The target is a signal transduction histidine kinase from Eubacteriales, possibly a single domain of it.

Target sequence: MTFTEKIEDILPEIDIDTGLMYCGDDEELFEEVVGEFIDGEMTASIEENYENENWKNYQIQVHAVKGTSLTIGAKKLHEEAMEIEQSVKKGDVDFAKEHHEAFMSHYKNVLEGLKRCIE

Starting nanobody binder, numbered sequentially rather than by an antibody scheme: QVQLVESGGGLVQPGGSLRLSCAASGFTFHLSSMTWVRQAPGKGPEWIATISSRGSATYDDSTKGRFTISRDNAKNTLYLQMTSLKPEDTALYYCAKVFILRIFYPGLEFDYRGPGTQVTVSS

Folding the sequences together gives this model.
Amino acid sequence: MTFTEKIEDILPEIDIDTGLMYCGDDEELFEEVVGEFIDGEMTASIEENYENENWKNYQIQVHAVKGTSLTIGAKKLHEEAMEIEQSVKKGDVDFAKEHHEAFMSHYKNVLEGLKRCIE
Amino acid sequence: QVQLVESGGGLVQPGGSLRLSCAASGFTFHLSSMTWVRQAPGKGPEWIATISSRGSATYDDSTKGRFTISRDNAKNTLYLQMTSLKPEDTALYYCAKVFILRIFYPGLEFDYRGPGTQVTVSS
Repeated sequence: MTFTEKIEDILPEIDIDTGLMYCGDDEELFEEVVGEFIDGEMTASIEENYENENWKNYQIQVHAVKGTSLTIGAKKLHEEAMEIEQSVKKGDVDFAKEHHEAFMSHYKNVLEGLKRCIE
Repeated sequence: QVQLVESGGGLVQPGGSLRLSCAASGFTFHLSSMTWVRQAPGKGPEWIATISSRGSATYDDSTKGRFTISRDNAKNTLYLQMTSLKPEDTALYYCAKVFILRIFYPGLEFDYRGPGTQVTVSS
């Protein structure tokens, strides 16, 4: 199976056309970008900053998930990250606390699915 | 733990050949574009060659035709075959991963860079 066929099978929520568009329709580049998304994942550090209520660093890391998830076509994860980032910027930490667990679970699920695609 | 370790450097006479290796671990090497860079004493870093994940290579003009970049994805190893070596090729040679998403990961690229192996070309 090709890389994009694996994504369609394992993780259909990824908008492959969007991910390819950001990569200039270059499938090799798209694969490389997905590899960087996996290698650069921040699940442990985001959780640490959340638990320590370090909202400045939490916001920076969620911003990175927002940008990188859009680049690979993970649009729902992008939207979740964007909403949490915007709430923290305006001081609405209650919104972030309400959505953090679901966001992290989804982020881990996307990472796990993508890891299976690059095997 | 990301790790890049170069080997194969040493002292060689002008006109000689060396093959450098870069052993990679802790990241998705087979999907990564990789590069060789050298730095001579008192000079800034000089790009040598880049190879895509699927093996497409580009070279700086100064070493084109004498140096060949290659990779073995099954062994997570990057290579630089150097021939017709000249004294001006004397430098510290290191491998690195090309980061596409670096704007989102400030500072992370330094973890994806090896310490280098010394190549000295002298009579």

All structures and binding outcomes here are computed predictions, not measurements.

## Variant 1: Y105L

Binder Tyr105, in CDR3, rests against target Gly40 and Thr68. What is the predicted effect of Y105L on binding?

Strongly negative, so the starting design remains the baseline, the best design so far. The variant cannot be placed reliably on the target. Leucine is hydrophobic, but it may be a poor substitute for a broad aromatic ring.

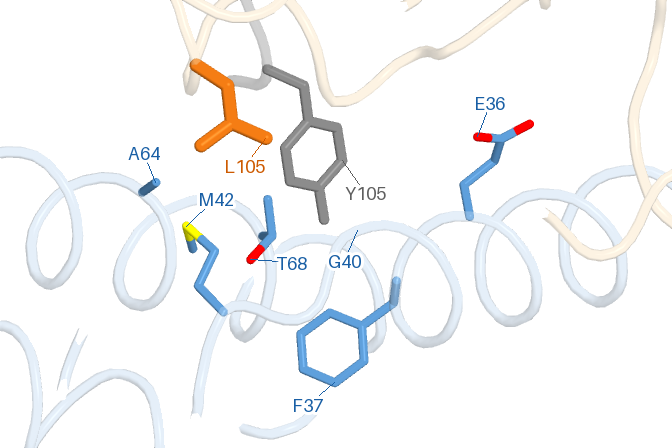
Y105L with the old side chain in gray, the new one in orange, and target residues including Gly40 and Thr68 in blue. These views use one predicted model apiece and draw its polar contacts as dashes; the discussion ignores those that don't recur across predictions.

## Variant 2: F104I and Y105T

In CDR3, binder Phe104 lies against target Ala64, Gly67 and Thr68, while binder Tyr105 meets target Gly40 and Thr68. How do F104I and Y105T together alter recognition of the target?

Predicted recognition worsens greatly. Ile104 touches target Thr71, Thr105 sits on target Gly67 and Thr68, and binder Leu101 picks up target Phe37. The smaller side chains probably cover this helix less well than the rings, though neither edit can be blamed alone.

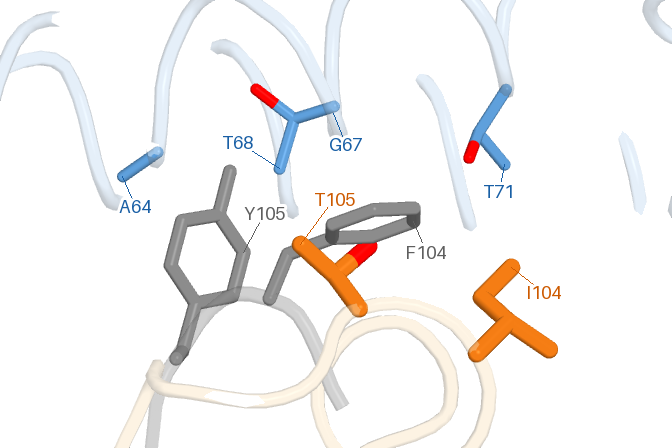
F104I and Y105T near target Ala64, Gly67, Thr68 and Thr71, with the old binder laid onto the new pose.

## Variant 3: S33N

Binder Ser33, in CDR1, hydrogen-bonds to target Glu32 through both backbone and side chain. What would you expect from S33N?

Expect much weaker binding. Asn33 only grazes Glu32, and binder Ser52, Ser53 and Arg54 lose hydrogen bonds to target Glu28. The larger amide probably fits poorly where the hydroxyl sat, disturbing neighbouring CDR2.

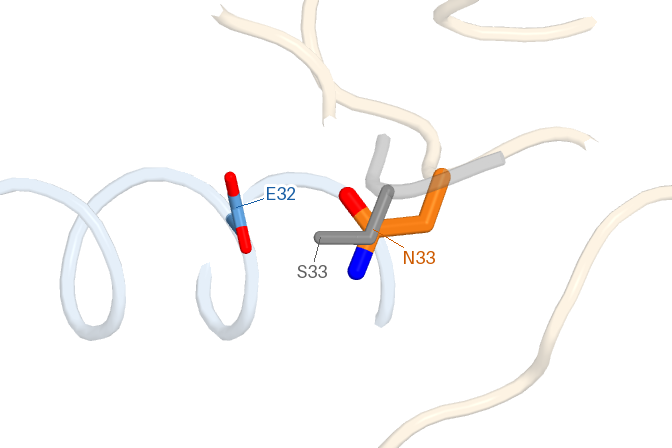
S33N beside target Glu32.

## Variant 4: L101V

Binder Leu101, in CDR3, nestles against target Val33 and Thr71, and its backbone hydrogen-bonds to target Glu36. What effect is L101V predicted to have?

Sharply negative. No dependable bound arrangement emerges, so the new contacts are unknown. Valine is shorter and branches nearer the backbone, and may fail to span the target helices as leucine does.

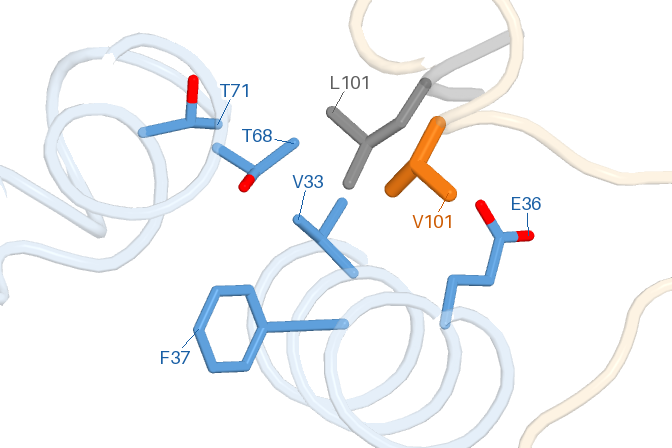
L101V among target Val33, Glu36, Phe37, Thr68 and Thr71.

## Variant 5: H30R and G55T

Binder His30, in CDR1, hydrogen-bonds to the backbone of target Ile118, while Gly55, in CDR2, just brushes target Glu28. How do H30R and G55T change recognition?

Predicted recognition improves, and both edits enter the baseline. Arg30 keeps the bond to Ile118, and Thr55 has no lasting target contact. Binder Phe99, Leu101 and Tyr105 gain packing with target Asp39, Phe37 and Met42, respectively, while binder Ile100 leaves target Leu29 and Tyr105 leaves target Gly40. Arginine may suit this acidic surface, but the contributions of the two edits cannot be separated.

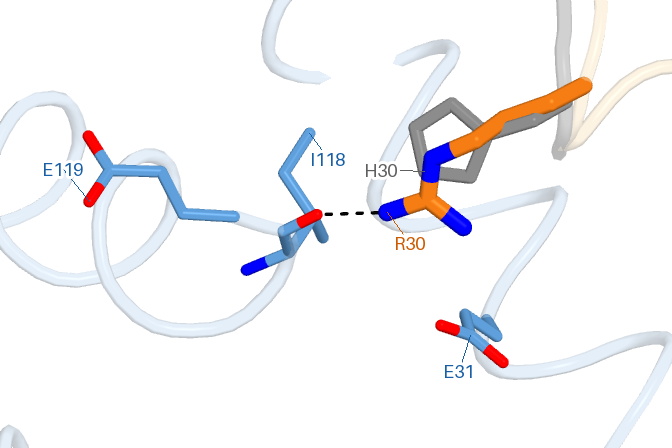
H30R with target Glu31, Ile118 and Glu119.

## Variant 6: T28I

Binder Thr28, in CDR1, uses its backbone and hydroxyl to hydrogen-bond to target Asp39. What would you expect if T28I were applied?

Expect stronger binding, and the edit joins the baseline. Ile28 keeps the backbone bond and settles against target Gly35, Ile38 and Asp39. Nonpolar contact along this helix appears to be worth more than the hydroxyl's hydrogen bond.

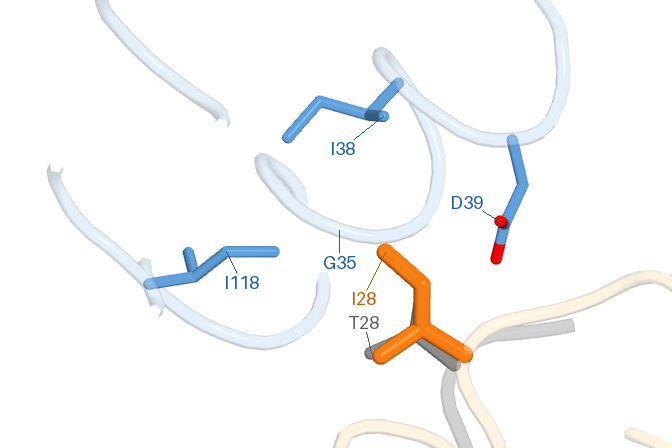
T28I with target Gly35, Ile38, Asp39 and Ile118.

## Variant 7: R54Q

Binder Arg54, in CDR2, forms a salt bridge with target Glu31 and meets target Glu28 through packing and a backbone hydrogen bond. What is the predicted effect of R54Q?

Neutral, and the baseline keeps arginine. Gln54 retains only the packing against Glu28, and binder Ser52 and Ser53 lose hydrogen bonds to that residue. Binder Arg30 takes up a salt bridge with Glu31, which may offset the losses.

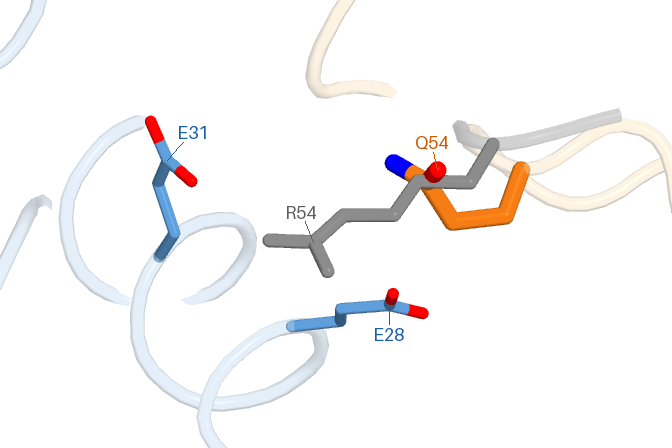
R54Q beside target Glu28 and Glu31.

## Variant 8: L108S

In the baseline, binder Leu108 of CDR3 leans on target Ile60. How does L108S alter recognition?

Predicted recognition is essentially unchanged, and the edit is not kept. Ser108 has no stable partner on the target, while binder Ile100 regains target Leu29. The hydrophobic contact with Ile60 seems to contribute little.

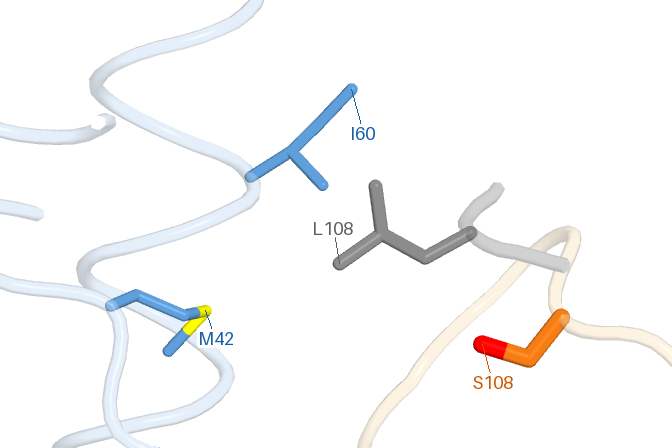
L108S with target Met42 and Ile60.

## Variant 9: I100K

Binder Ile100, in CDR3, touches target Glu32 and Val33, with a backbone hydrogen bond to target Glu36. What should you expect from I100K?

Expect roughly unchanged binding, so isoleucine stays. Lys100 keeps the backbone bond, lies along target Leu29 and Glu36, and forms salt bridges with Glu32 and Glu36. These gains may only balance the lost Val33 contact and the cost of pulling charged groups out of water.

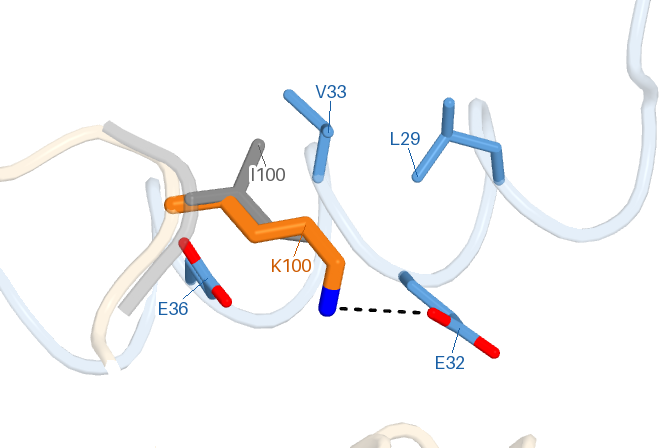
I100K among target Leu29, Glu32, Val33 and Glu36.

## Variant 10: L108P

Binder Leu108 still provides a CDR3 contact with target Ile60. What is the predicted effect of L108P?

Neutral, leaving the baseline as it is. Pro108 makes no consistent target contact, binder Pro106 takes over at Ile60, and binder Tyr105 loses target Ala64. The loop apparently accommodates proline's restricted backbone by redistributing its contacts.

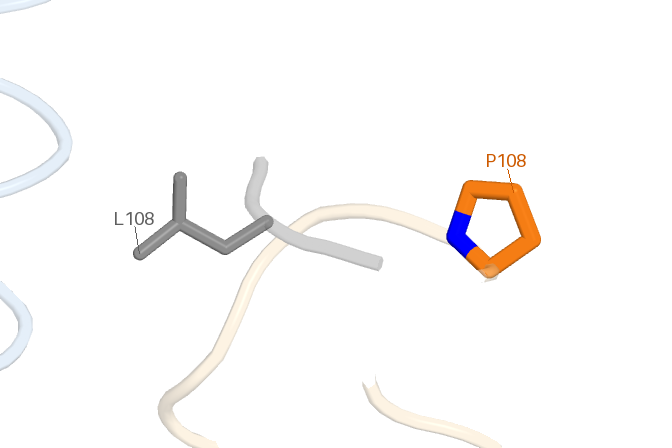
L108P with the old binder laid onto the new pose and no target residue near enough to draw.

## Variant 11: S52K

Binder Ser52, in CDR2, hydrogen-bonds to target Glu28. How does S52K affect recognition?

Predicted recognition improves, and Lys52 is carried into the baseline. It rests against Glu28, while binder Ser53 loses a hydrogen bond to that residue and binder Ile100 gains target Leu29. A flexible, positive side chain plausibly suits this acidic patch, although no salt bridge from Lys52 appears.

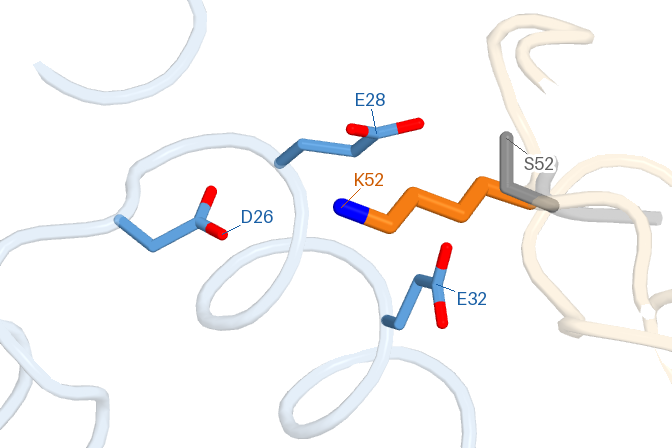
S52K with target Asp26, Glu28 and Glu32.

## Variant 12: Y105S

Binder Tyr105, in CDR3, now lies against target Ala64 and Thr68. What would you expect of Y105S?

Expect weaker binding. Ser105 holds only Ala64, and binder Phe104 shifts from target Gly67 and Thr68 to Thr71. Binder Ser53 gains a hydrogen bond to target Glu28 and binder Leu101 reaches target Phe37, but these apparently cannot replace the ring's coverage of the helix.

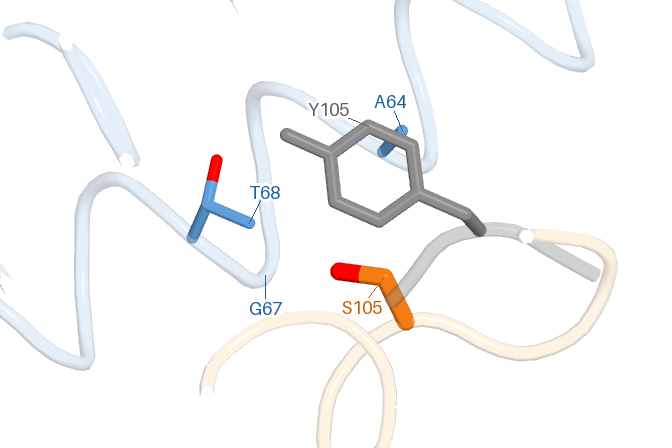
Y105S near target Ala64, Gly67 and Thr68, with the old binder laid onto the new pose.

## Variant 13: Y105M

Y105M puts a flexible, nonpolar chain in place of the same binder ring over target Ala64 and Thr68. What is its predicted effect?

Negative. Met105 keeps Ala64 but misses Thr68. Binder Phe99 and Leu101 gain target Asp39 and Phe37, respectively, while binder Ile100 loses target Leu29. Together with the earlier replacements, this suggests that the site needs tyrosine's shape, and that hydrophobicity alone is insufficient.

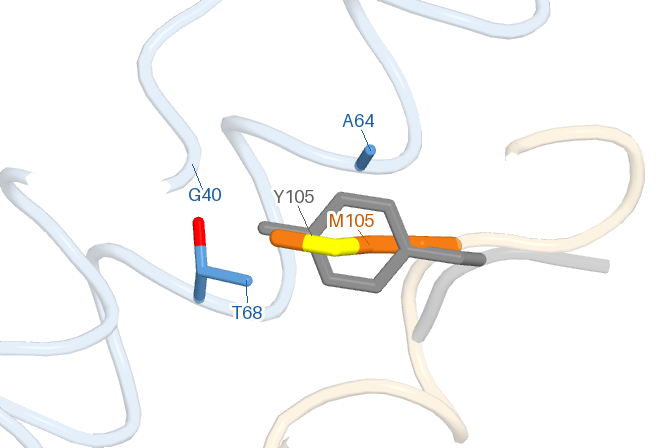
Y105M with target Gly40, Ala64 and Thr68.

## Variant 14: L108V

L108V shortens the binder's CDR3 leucine that touches target Ile60. How does it change recognition?

Predicted recognition stays about the same, and leucine remains. Val108 makes no persistent contact with the target. Since serine, proline and valine all fare alike, this side chain is probably peripheral to the interface.

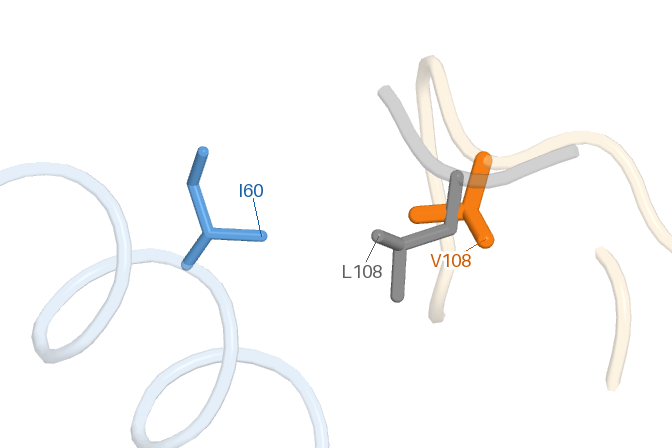
L108V beside target Ile60.

## Variant 15: K52Y

Binder Lys52, in CDR2, lies along target Glu28. What would you expect if K52Y were applied?

Expect far weaker binding. Tyr52 finds no stable contact, binder Ser53 loses its backbone bond to target Glu32, and binder Arg54 loses its backbone bond to target Glu28 and its salt bridge with target Glu31. Binder Arg30 bridges to Glu31 instead, and binder Phe27 and Ile28 gain target Asp39 and Ile118, respectively. The bulky, uncharged ring probably unseats CDR2.

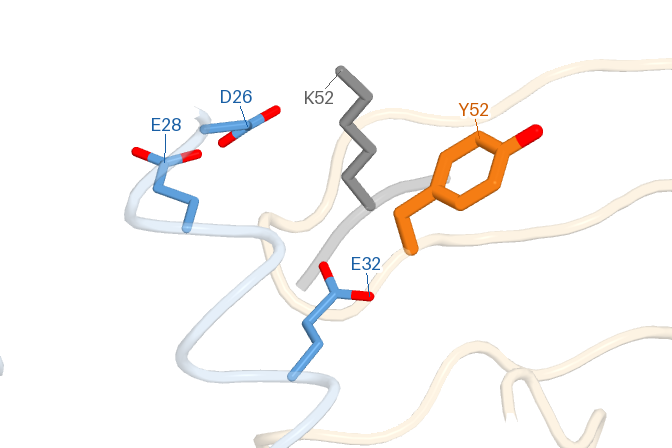
K52Y with target Asp26, Glu28 and Glu32.

## Variant 16: K52M

K52M swaps the binder lysine resting on target Glu28 for an uncharged chain of similar shape. What is the predicted effect?

Negative. Met52 still touches Glu28, and binder Ser33 and Ser53 gain backbone hydrogen bonds to target Glu32 and Glu28, respectively. Because the packing survives, the missing positive charge is the likeliest explanation.

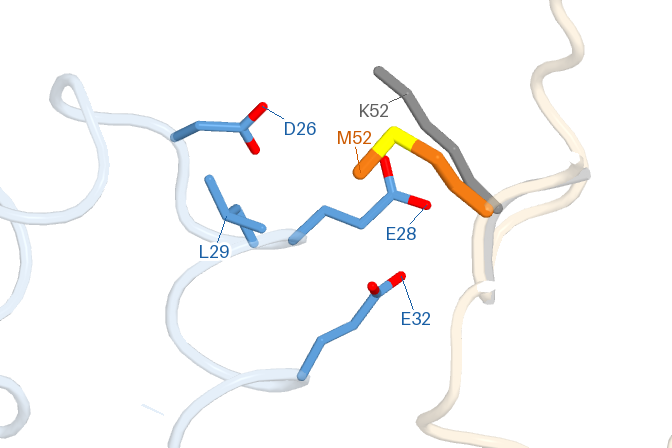
K52M with target Asp26, Glu28, Leu29 and Glu32.

## Variant 17: K97D

Binder Lys97, in CDR3, forms a salt bridge with target Glu36. How does K97D alter recognition?

Predicted recognition worsens severely, and the binder has no reliable placement on the target. Reversing the charge probably turns attraction into repulsion at Glu36, which also holds the CDR3 backbone.

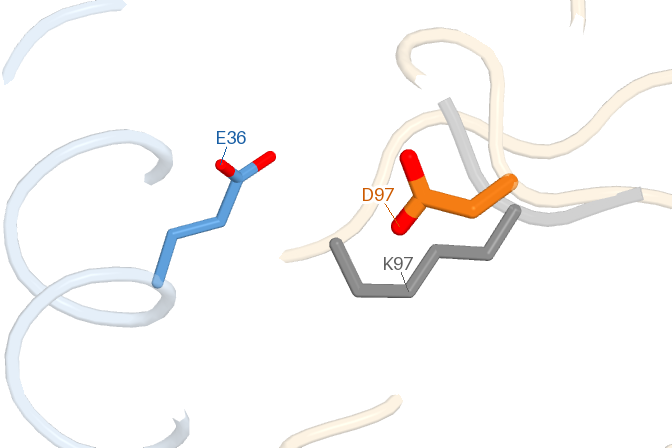
K97D near target Glu36, with the variant laid onto the earlier design's pose.

## Variant 18: S53K

Binder Ser53, in CDR2, sits against target Glu32 and hydrogen-bonds to it through backbone and hydroxyl. What would you expect from S53K?

Expect weaker binding, so serine stays. Lys53 leaves Glu32 for packing and a backbone bond with target Glu28, plus a salt bridge with target Glu31. Glu32 gains a backbone bond from binder Ser33 and a salt bridge from binder Lys97, and binder Leu101 reaches target Phe37. Serine's close fit seems to matter more than the added charge pairs.

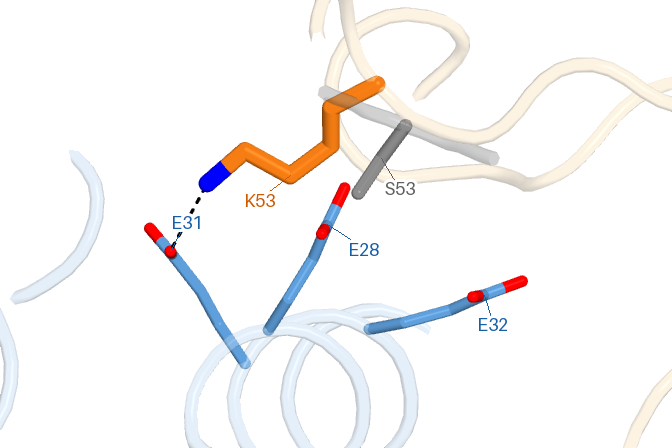
S53K with target Glu28, Glu31 and Glu32.

## The resulting design

The best design overall is variant 11, which carries T28I, H30R, S52K and G55T and is predicted to bind far better than the start.

Its sequence: QVQLVESGGGLVQPGGSLRLSCAASGFIFRLSSMTWVRQAPGKGPEWIATIKSRTSATYDDSTKGRFTISRDNAKNTLYLQMTSLKPEDTALYYCAKVFILRIFYPGLEFDYRGPGTQVTVSS

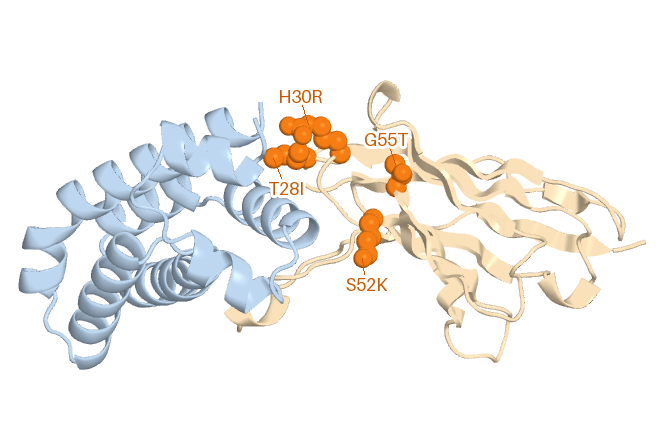
The whole final complex, with the target in pale blue, the binder in pale orange, and side chains that differ from the start as orange spheres.

## What this target wants

The predictions favor a binder that complements the acidic helix bearing target Glu28, Glu31, Glu32, Glu36 and Asp39. Lysine suits binder position 97, opposite Glu36, and position 52, opposite Glu28. Small serines at binder positions 33 and 53 supply hydrogen bonds to Glu32. Positive charge is not favored everywhere: lysine is neutral at binder position 100 and costly at 53, and Arg54 can give way to glutamine. Binder Arg30 and Thr55 are supported only as a pair.

For packing, the predictions favor binder Ile28 against target Gly35 and Ile38, binder Leu101 across target Val33 and Thr71, and binder Tyr105 over target Ala64 and Thr68. The neighbouring binder Phe104 is probably worth keeping, though no variant changes it alone, while position 108 tolerates varied side chains. The binder edits to avoid, by these predictions, are shortening Leu101, removing the ring at 105, enlarging Ser33 or Ser53, replacing Lys52 with an uncharged or bulky aromatic residue, and placing an acid at 97.